The target was SWR1-complex protein 7 (SWC7) from Kluyveromyces lactis.

Target sequence: MSTQNDSIALLLLQITLYHQQELAHADSSLSLDELLVEPIVDNTVVEKFTSHSMVQIYAPELAPLNIRSIKGLISDLFTNTNIQEPKNLITLANHYYSERLNYLQEEKIPELIQQMKDEYRKLAE

Starting antibody Fv, numbered sequentially along each chain: VH: EVQLVESGGGLVQPGGSLRLSCAASGFTFSSYSMNWVRQAPGKGLEWVSYISSDSDYIYYADSVKGRFTISRDNAKNSLSLQMNSLRDEDTAVYYCARESTSVTGWYHTYYGMDVWGQGTTVTVSS VL: DIQMTQSPSSVSASVGDRVTITCRASQGIRSWLAWYQQKPGKAPKFLIYKASSLQSGVPSRFSGSGSGTDFTLTISSLQPEDFATYYCQQANRYPYTFGGGTKVEIK

Backbone model:
């Protein structure tokens, strides 16, 4: 249950993060720094999440959720995730990614973990 | 070997249509955003259009908006550009170009275009 | 739209010379600038991303610098294979825009 929740949380955070990047790149009145803390959640985010194969297969109870419920899930991630860093989409995604890799650490590659952390840091610049 | 190969260029009259194709090989096409970039004879580079890996984010240069349609088929590793209502100023070499991305593919890095095809020539002339 | 102004439009140089090409953005683009090399009849080749990071396989004589609005590509010791046209490109906003190009010719 917690492993499924971590993978689903990471998926929702990734979809939401990518959406903010594209919105900010397309609209000069939007600030990515602000969107990372208070993301715009619209039908694009909802449709990408609820139609995703991971949701359909591993969390089918989430597939019929509407935009209000998806906004609630994102709000819950901000409220309930315990991390030391200031909370934003990047630091939350890093947390769930690290939690995921910790479960796989006995099977998985340390250099992949380092590579992914470097990519997140480059995005935050 | 990472490769992009464009096709579908040719001679067309103003107001006509062409469909360009780009065949991708040697990499996981479905993990990369793609661009079309054109170069008129003796001129510089002009970005034409962008499509995200899942087709959910699509953008056009103002000069082609409403006339050109970018699309992709990830099952066939192909990128397309449908060009309608062609004008003399659309005469160019058209390149497909792969957007550089991180290993994870979870976010857009905006690094630029790291792999380019050799181009296909479109000539719009009466 | 963000306009990119490259200078000079051309430069004549000898093998071994230090060549500097500048690129200026009409508004701030942070460090989201790429450099490309294009030889006649060929597709552009990706050189530099994020203003200063060398793409894999690019010789160390190429370097980039700058942030905000003013950017520089430097070739520290020009080689025969470096005669080409060079383009900058911003990736800070859609539409992506290129500079007008700088042609590097042998003196």
């Amino acid at each position: 249950m917690s492993t499924q929740n971590d993978s689903i949380a990471l998926l929702l955070l990734q979809i939401t993060l990518y959406h903010q990047q594209e919105l900010a790149h397309a609209d000069s009145s939007l600030s990515l720094d602000e969107l990372l803390v208070e993301p715009i959640v619209d039908n694009t985010v909802v449709e990408k999440f609820t139609s995703h194969s991971m949701v359909q297969i591993y969390a089918p109870e989430l597939a019929p959720l509407n935009i209000r419920s998806i906004k609630g899930l994102i709000s819950d991630l901000f409220t309930n995730t315990n991390i030391q860093e200031p909370k934003n989409l990047i630091t939350l995604a890093n947390h769930y990614y690290s939690e995921r890799l910790n479960y796989l650490q006995e099977e998985k590659i340390p250099e992949l973990i380092q590579q992914m952390k470097d990519e997140y840091r480059k995005l935050a610049e | 070997e990472v490769q992009l190969v464009e096709s579908g260029g040719g001679l067309v009259q103003p107001g006509g249509s062409l469909r360009l194709s780009c065949a991708a090989s040697g990499f996981t096409f479905s993990s990369y955003s793609m661009n079309w970039v054109r170069q008129a004879p003796g001129k510089g580079l002009e970005w034409v259009s962008y499509i995200s890996s899942d087709s959910d984010y699509i953008y056009y240069a103002d000069s082609v908006k409403g006339r050109f349609t970018i699309s992709r088929d990830n099952a066939k590793n192909s990128l397309s550009l449908q060009m309608n209502s062609l004008r003399d100023e659309d005469t160019a070499v058209y390149y497909c170009a792969r957007e550089s991305t991180s290993v994870t593919g979870w976010y857009h890095t905006y690094y630029g275009m790291d792999v380019w095809g050799q181009g296909t020539t479109v000539t719009v002339s009466s | 739209d963000i306009q990119m102004t490259q200078s000079p439009s051309s430069v004549s140089a000898s093998v071994g010379d230090r060549v500097t090409i500048t690129c200026r953005a009409s508004q701030g683009i942070r460090s989201w600038l790429a450099w490309y090399q294009q030889k006649p009849g060929k597709a552009p080749k990706f050189l530099i991303y994020k203003a200063s990071s060398l793409q894999s396989g690019v010789p160390s004589r190429f370097s980039g610098s700058g942030s905000g609005t003013d950017f520089t590509l430097t070739i520290s010791s020009l080689q025969p294979e470096d005669f080409a046209t060079y383009y900058c490109q911003q990736a800070n906003r859609y539409p992506y825009t290129f500079g007008g190009g700088t042609k590097v010719e042998i003196k």

Nothing here was measured; all structures and outcomes came from computational prediction.

## Candidate 1

Mutating VH tyrosine 107 to leucine, VL arginine 30 to tyrosine and VL serine 31 to arginine probably weakened predicted binding relative to the start. The smaller side chain at VH 107 lay against target Gln21 instead of Leu17, while neither VL position made steady contact. The antibody shifted, losing hydrogen bonds from VH His108 to target Glu22 and from VL Ala91 to target His25, which may explain the result. The starting design was kept.

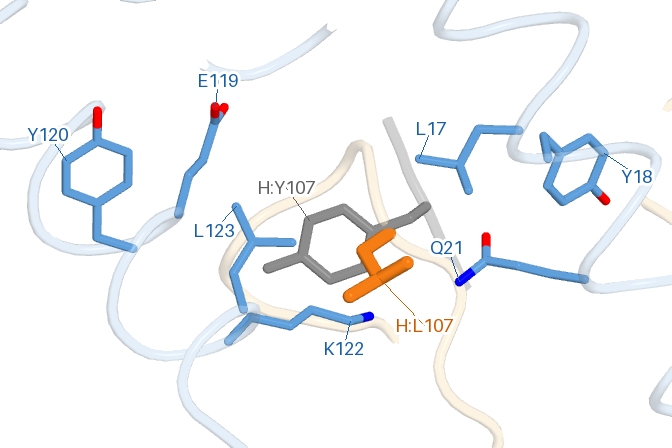
VH tyrosine 107 (gray, old) to leucine (orange, new), with target residues including Leu17, Tyr18 and Gln21 in blue. Dashes in these pictures mark polar contacts in a single prediction; the description keeps to bonds found in a majority of the models.

## Candidate 2

This candidate combined VH serine 52 to methionine, tryptophan 106 to leucine and histidine 108 to isoleucine, and it probably underperformed in silico. VH Met52 gained packing against target Tyr18. However, VH Leu106 gave up the tryptophan's contacts with target Leu10 and Gln14, and VH Ile108 lacked the polar group that had hydrogen-bonded to target Glu22. Either loss might have outweighed the new contacts, and the mutations were dropped.

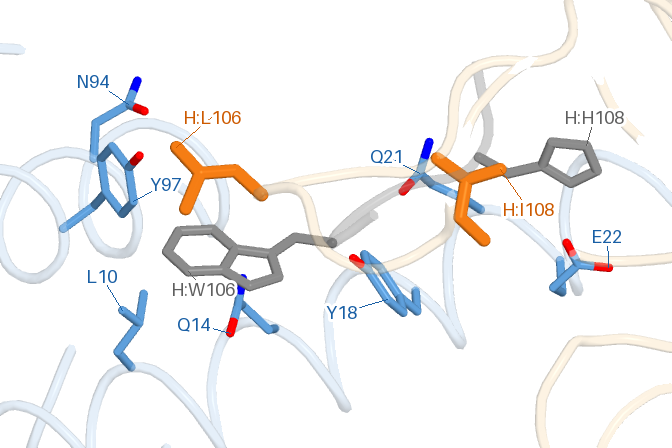
VH tryptophan 106 to leucine and histidine 108 to isoleucine, with target Leu10, Gln14, Tyr18, Glu22 and Tyr97.

## Candidate 3

Changing VL tryptophan 32 to leucine and arginine 93 to glutamine left predicted binding about the same. VL 32 no longer rested on target His25, and VL 93 now only grazed target His25 and Ser28. The antibody shifted and brought VH Trp106 against target Leu17, perhaps compensating. The start remained the best design so far.

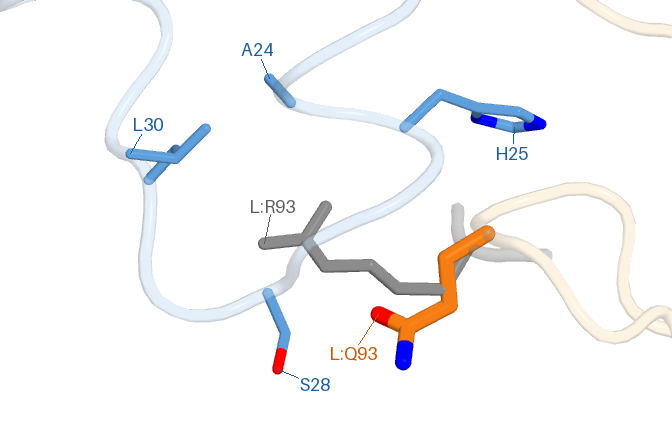
VL arginine 93 to glutamine, with target Ala24, His25 and Ser28.

## Candidate 4

With VH serine 100 to threonine, serine 102 to tyrosine and tyrosine 107 to leucine, the antibody outperformed the start in silico and became the best design so far. VH 100 and 102 made no steady contact before or after. VH 107 moved from target Leu17 to Gln21 and Ile90, the latter a natural hydrophobic partner for leucine. Next door, VH Trp106 gained packing on target Leu17 and a hydrogen bond to target Asn94. The loop may have seated better, but the same leucine appeared in candidate 1, so it did not guarantee a gain.

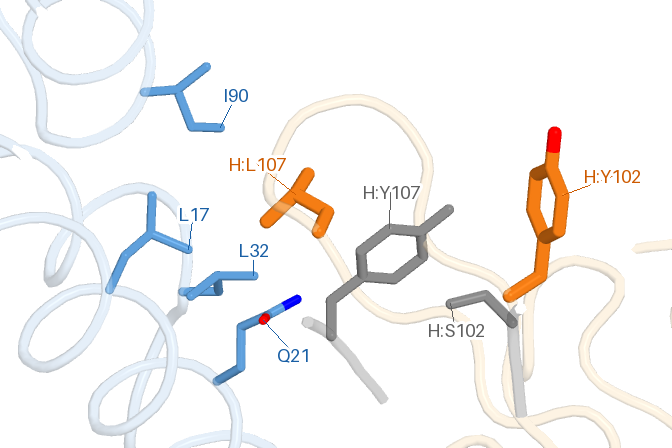
VH tyrosine 107 to leucine and serine 102 to tyrosine, with the old binder overlaid on the new pose near target Leu17, Gln21 and Ile90.

## Candidate 5

Together, VH tryptophan 106 to alanine, VL asparagine 92 to threonine and VL tyrosine 94 to asparagine were predicted to weaken binding greatly and were discarded. The antibody could no longer be placed reliably on the target. Previously, VH Trp106 had spanned target Leu10, Gln14, Leu17, Ala93 and Tyr97, while VL Tyr94 had hydrogen-bonded to target Glu22 and covered His25 and Ala26. Removing both rings plausibly cost two anchors, though the individual effects were not separated.

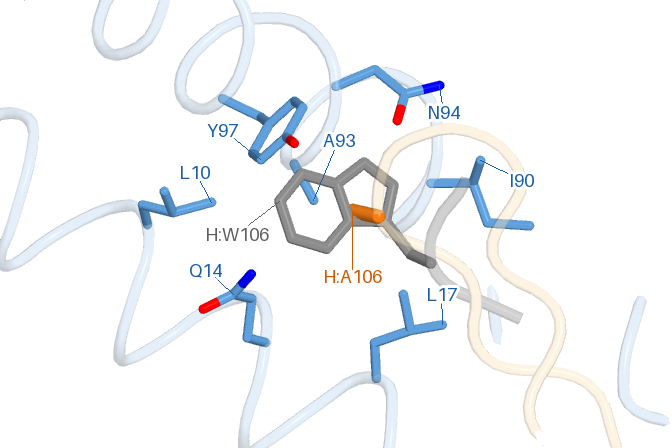
VH tryptophan 106 to alanine, with target Leu10, Gln14, Leu17, Asn94 and Tyr97.

## Candidate 6

A design carrying VH tyrosine 59 to lysine, VH tyrosine 110 to asparagine and VL arginine 93 to histidine underperformed in silico and was set aside. VH Lys59 still touched target Ala26. The short VH Asn110 lost the tyrosine's hydrogen bond to target Glu22 and its packing on target His25, a plausible cause of the decline. VL His93 kept its packing but lost a hydrogen bond to the backbone of target Ala24.

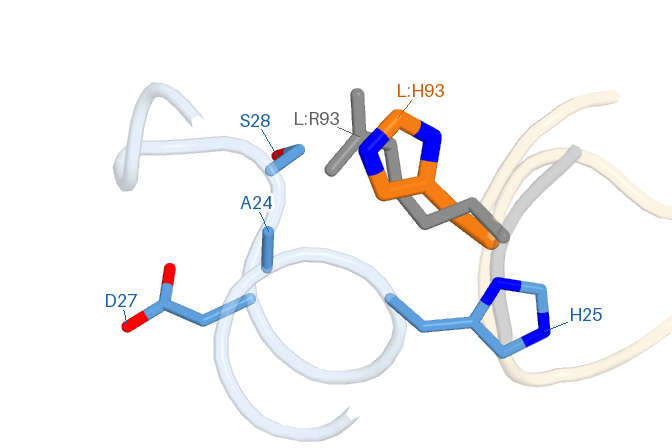
VL arginine 93 to histidine, with target Ala24, His25, Asp27 and Ser28.

## Candidate 7

In VH, serine 33 to asparagine, threonine 100 to serine, tyrosine 102 to serine and threonine 109 to glutamate were jointly predicted to strengthen binding. All were carried forward, leaving only VH Leu107 from candidate 4. None of these positions had made steady contact, and afterward only VH Asn33 brushed the target, at Tyr18. VL Tyr96 gained a hydrogen bond to target His25, but direct contacts at the mutated sites did not explain the improvement.

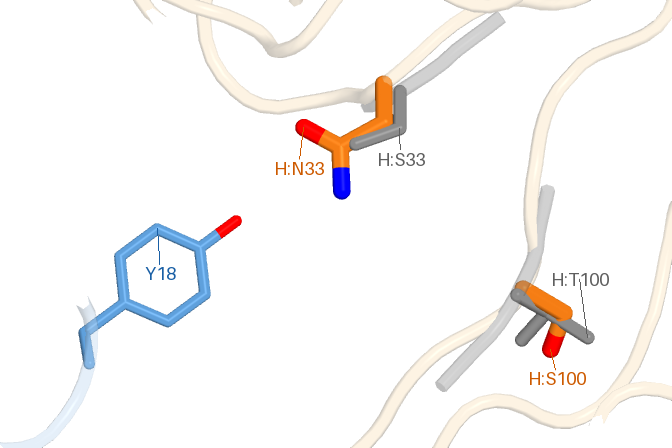
VH serine 33 to asparagine and threonine 100 to serine, with target Tyr18.

## Candidate 8

Pairing VH tyrosine 57 to tryptophan with VL asparagine 92 to tyrosine sharply weakened predicted binding, and neither was kept. VH Tyr57 had nestled among target Tyr18, His19, Glu22 and Thr44, hydrogen-bonding to His19. Tryptophan reached target Leu23 but lost Tyr18, Thr44 and that bond, suggesting that the larger ring fitted poorly. VL 92 retained its backbone hydrogen bond to target His25, although VL Ala91 lost its own.

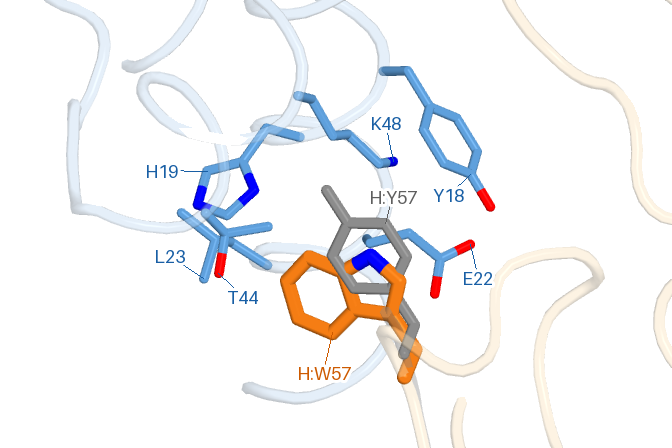
VH tyrosine 57 to tryptophan, with target Tyr18, His19, Glu22, Leu23 and Thr44.

## Candidate 9

The single mutation VL alanine 91 to tyrosine underperformed the best design so far in silico, so alanine stayed. The backbone hydrogen bond to target His25 survived, and the contacts offered no clear explanation. A bulky ring may have been hard to accommodate within the antibody itself.

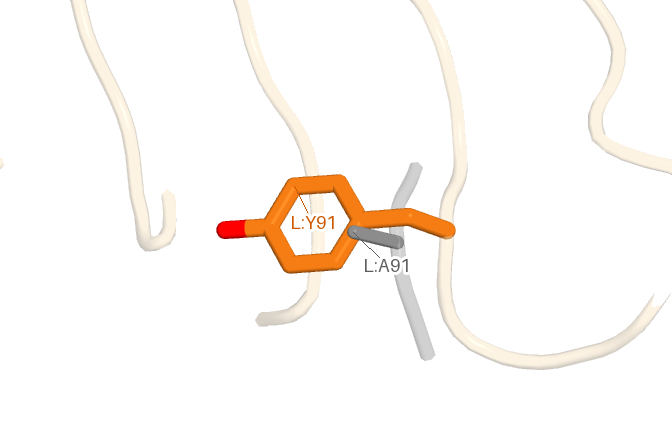
VL alanine 91 to tyrosine, with no target residue near enough to be drawn.

## Candidate 10

VH serine 52 to asparagine, glutamate 99 to aspartate and tyrosine 110 to tryptophan made little difference in silico and were not adopted. VH 52 still only grazed target Tyr18, and VH 99 still lacked steady contact. VH Trp110 exchanged a hydrogen bond to target Glu22 for broader packing across target Gln21, Glu22 and His25, possibly an even trade.

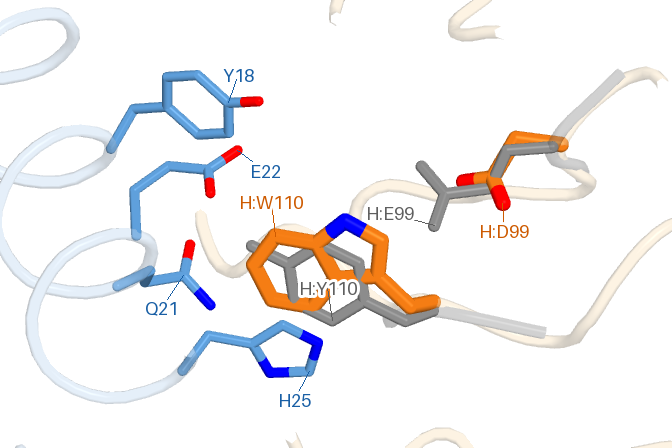
VH tyrosine 110 to tryptophan and glutamate 99 to aspartate, with target Tyr18, Gln21, Glu22 and His25.

## Candidate 11

VH serine 52 to asparagine, serine 53 to threonine and tyrosine 110 to tryptophan, joined by VL asparagine 92 to histidine, were predicted to strengthen binding slightly. This became the best design so far. VH Asn52 and Trp110 behaved as in candidate 10, VH Thr53 made no steady contact, and VL His92 preserved the backbone bond to target His25. A new hydrogen bond from VH Tyr50 to target Glu22 may have helped, but no single mutation could be credited.

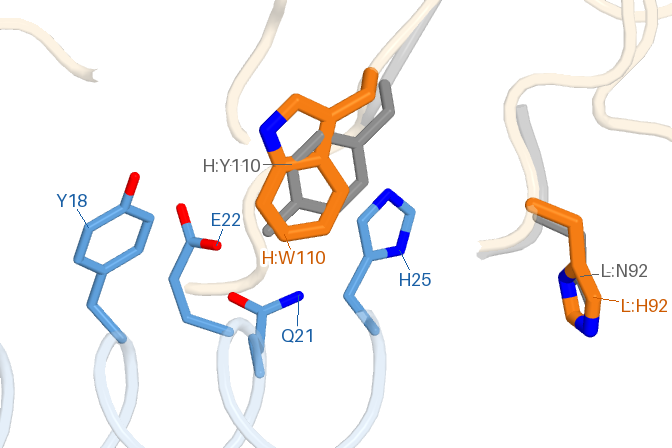
VH tyrosine 110 to tryptophan and VL asparagine 92 to histidine, with target Gln21, Glu22 and His25.

## Candidate 12

On its own, VH tyrosine 57 to leucine left predicted binding essentially unchanged, and tyrosine was retained. Leucine touched only target Glu22, giving up Tyr18, His19 and Thr44. New hydrogen bonds from VH Asn52 to target Glu22 and from VH Glu99 to target His25 may have compensated. This tolerance suggested that lost tyrosine contacts alone did not explain candidate 8.

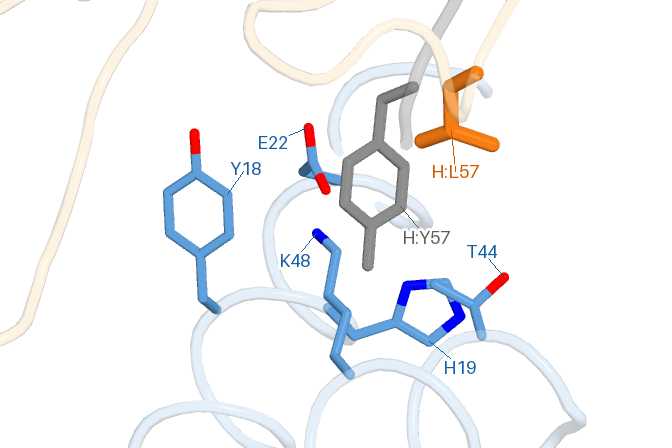
VH tyrosine 57 to leucine, with target Tyr18, His19, Glu22, Thr44 and Lys48.

## Candidate 13

With VH asparagine 52 to serine, VH threonine 53 to serine and VL histidine 92 to tyrosine, the candidate roughly matched the best design so far in silico and did not replace it. Contacts at these positions were unchanged. VL 92 bonded to target His25 through the backbone, which may explain its tolerance of different side chains. That pointed toward VH Trp57 as the difficulty in candidate 8, although the backgrounds differed.

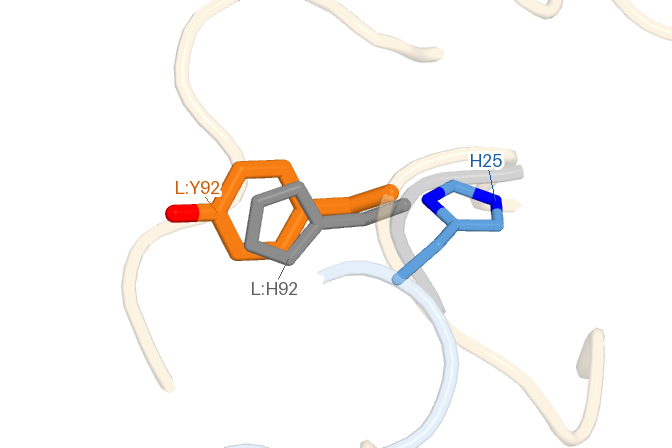
VL histidine 92 to tyrosine, with target His25.

## Candidate 14

Mutating VL arginine 93 to leucine was about neutral in silico and was not carried forward. Leucine lost the hydrogen bond to the backbone of target Ala24 but still lay against target His25 and Ser28. Neither that bond nor the positive charge appeared essential.

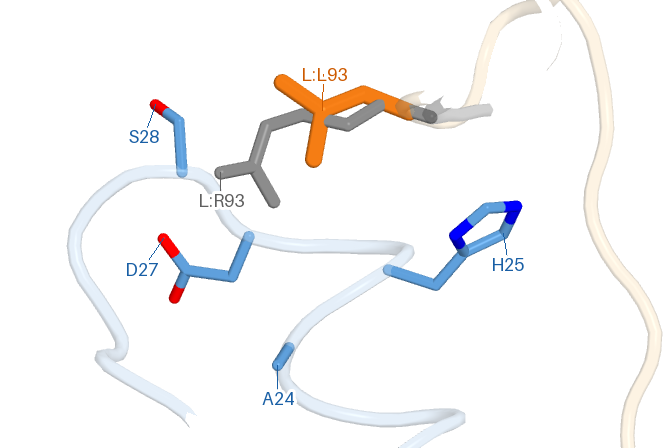
VL arginine 93 to leucine, with target Ala24, His25, Asp27 and Ser28.

## What the predictions favored

Candidate 11 was the best overall and far outperformed the start in silico. Its new residues were VH Asn33, Asn52, Thr53, Leu107, Glu109 and Trp110, and VL His92.

Final sequence: VH: EVQLVESGGGLVQPGGSLRLSCAASGFTFSSYNMNWVRQAPGKGLEWVSYINTDSDYIYYADSVKGRFTISRDNAKNSLSLQMNSLRDEDTAVYYCARESTSVTGWLHEWYGMDVWGQGTTVTVSS VL: DIQMTQSPSSVSASVGDRVTITCRASQGIRSWLAWYQQKPGKAPKFLIYKASSLQSGVPSRFSGSGSGTDFTLTISSLQPEDFATYYCQQAHRYPYTFGGGTKVEIK

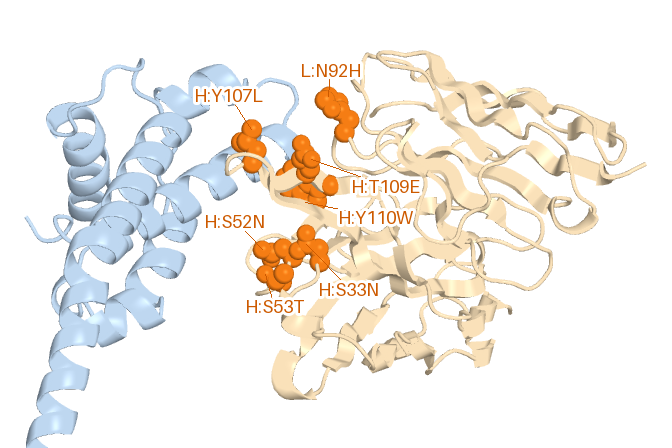
The final complex, with the target pale blue, the binder pale orange and side chains that differ from the start as orange spheres.

The predictions favored large rings laid against the target's helices, supported by polar contacts. VH Trp106 covered target Leu10, Gln14, Ala93 and Tyr97, with the smaller hydrophobic VH Leu107 beside it on target Leu17, Gln21 and Ile90, and VH His108 on target Tyr18. Target Glu22 and His25 were well served by VL Tyr94 and by either tyrosine or tryptophan at VH 110, with further hydrogen bonds from VH Tyr50 and VL Tyr96. The acidic VH Asp54 and Asp56 paired with target Lys48, though neither was tested by mutation.

There was room for tyrosine or leucine at VH 57 and for varied side chains at VL 92 and 93. The predictions disfavored tyrosine in place of the small VL Ala91. On evidence from combined mutations only, they also argued against tryptophan at VH 57 and against small replacements for the rings at VH 106, VH 110 and VL 94.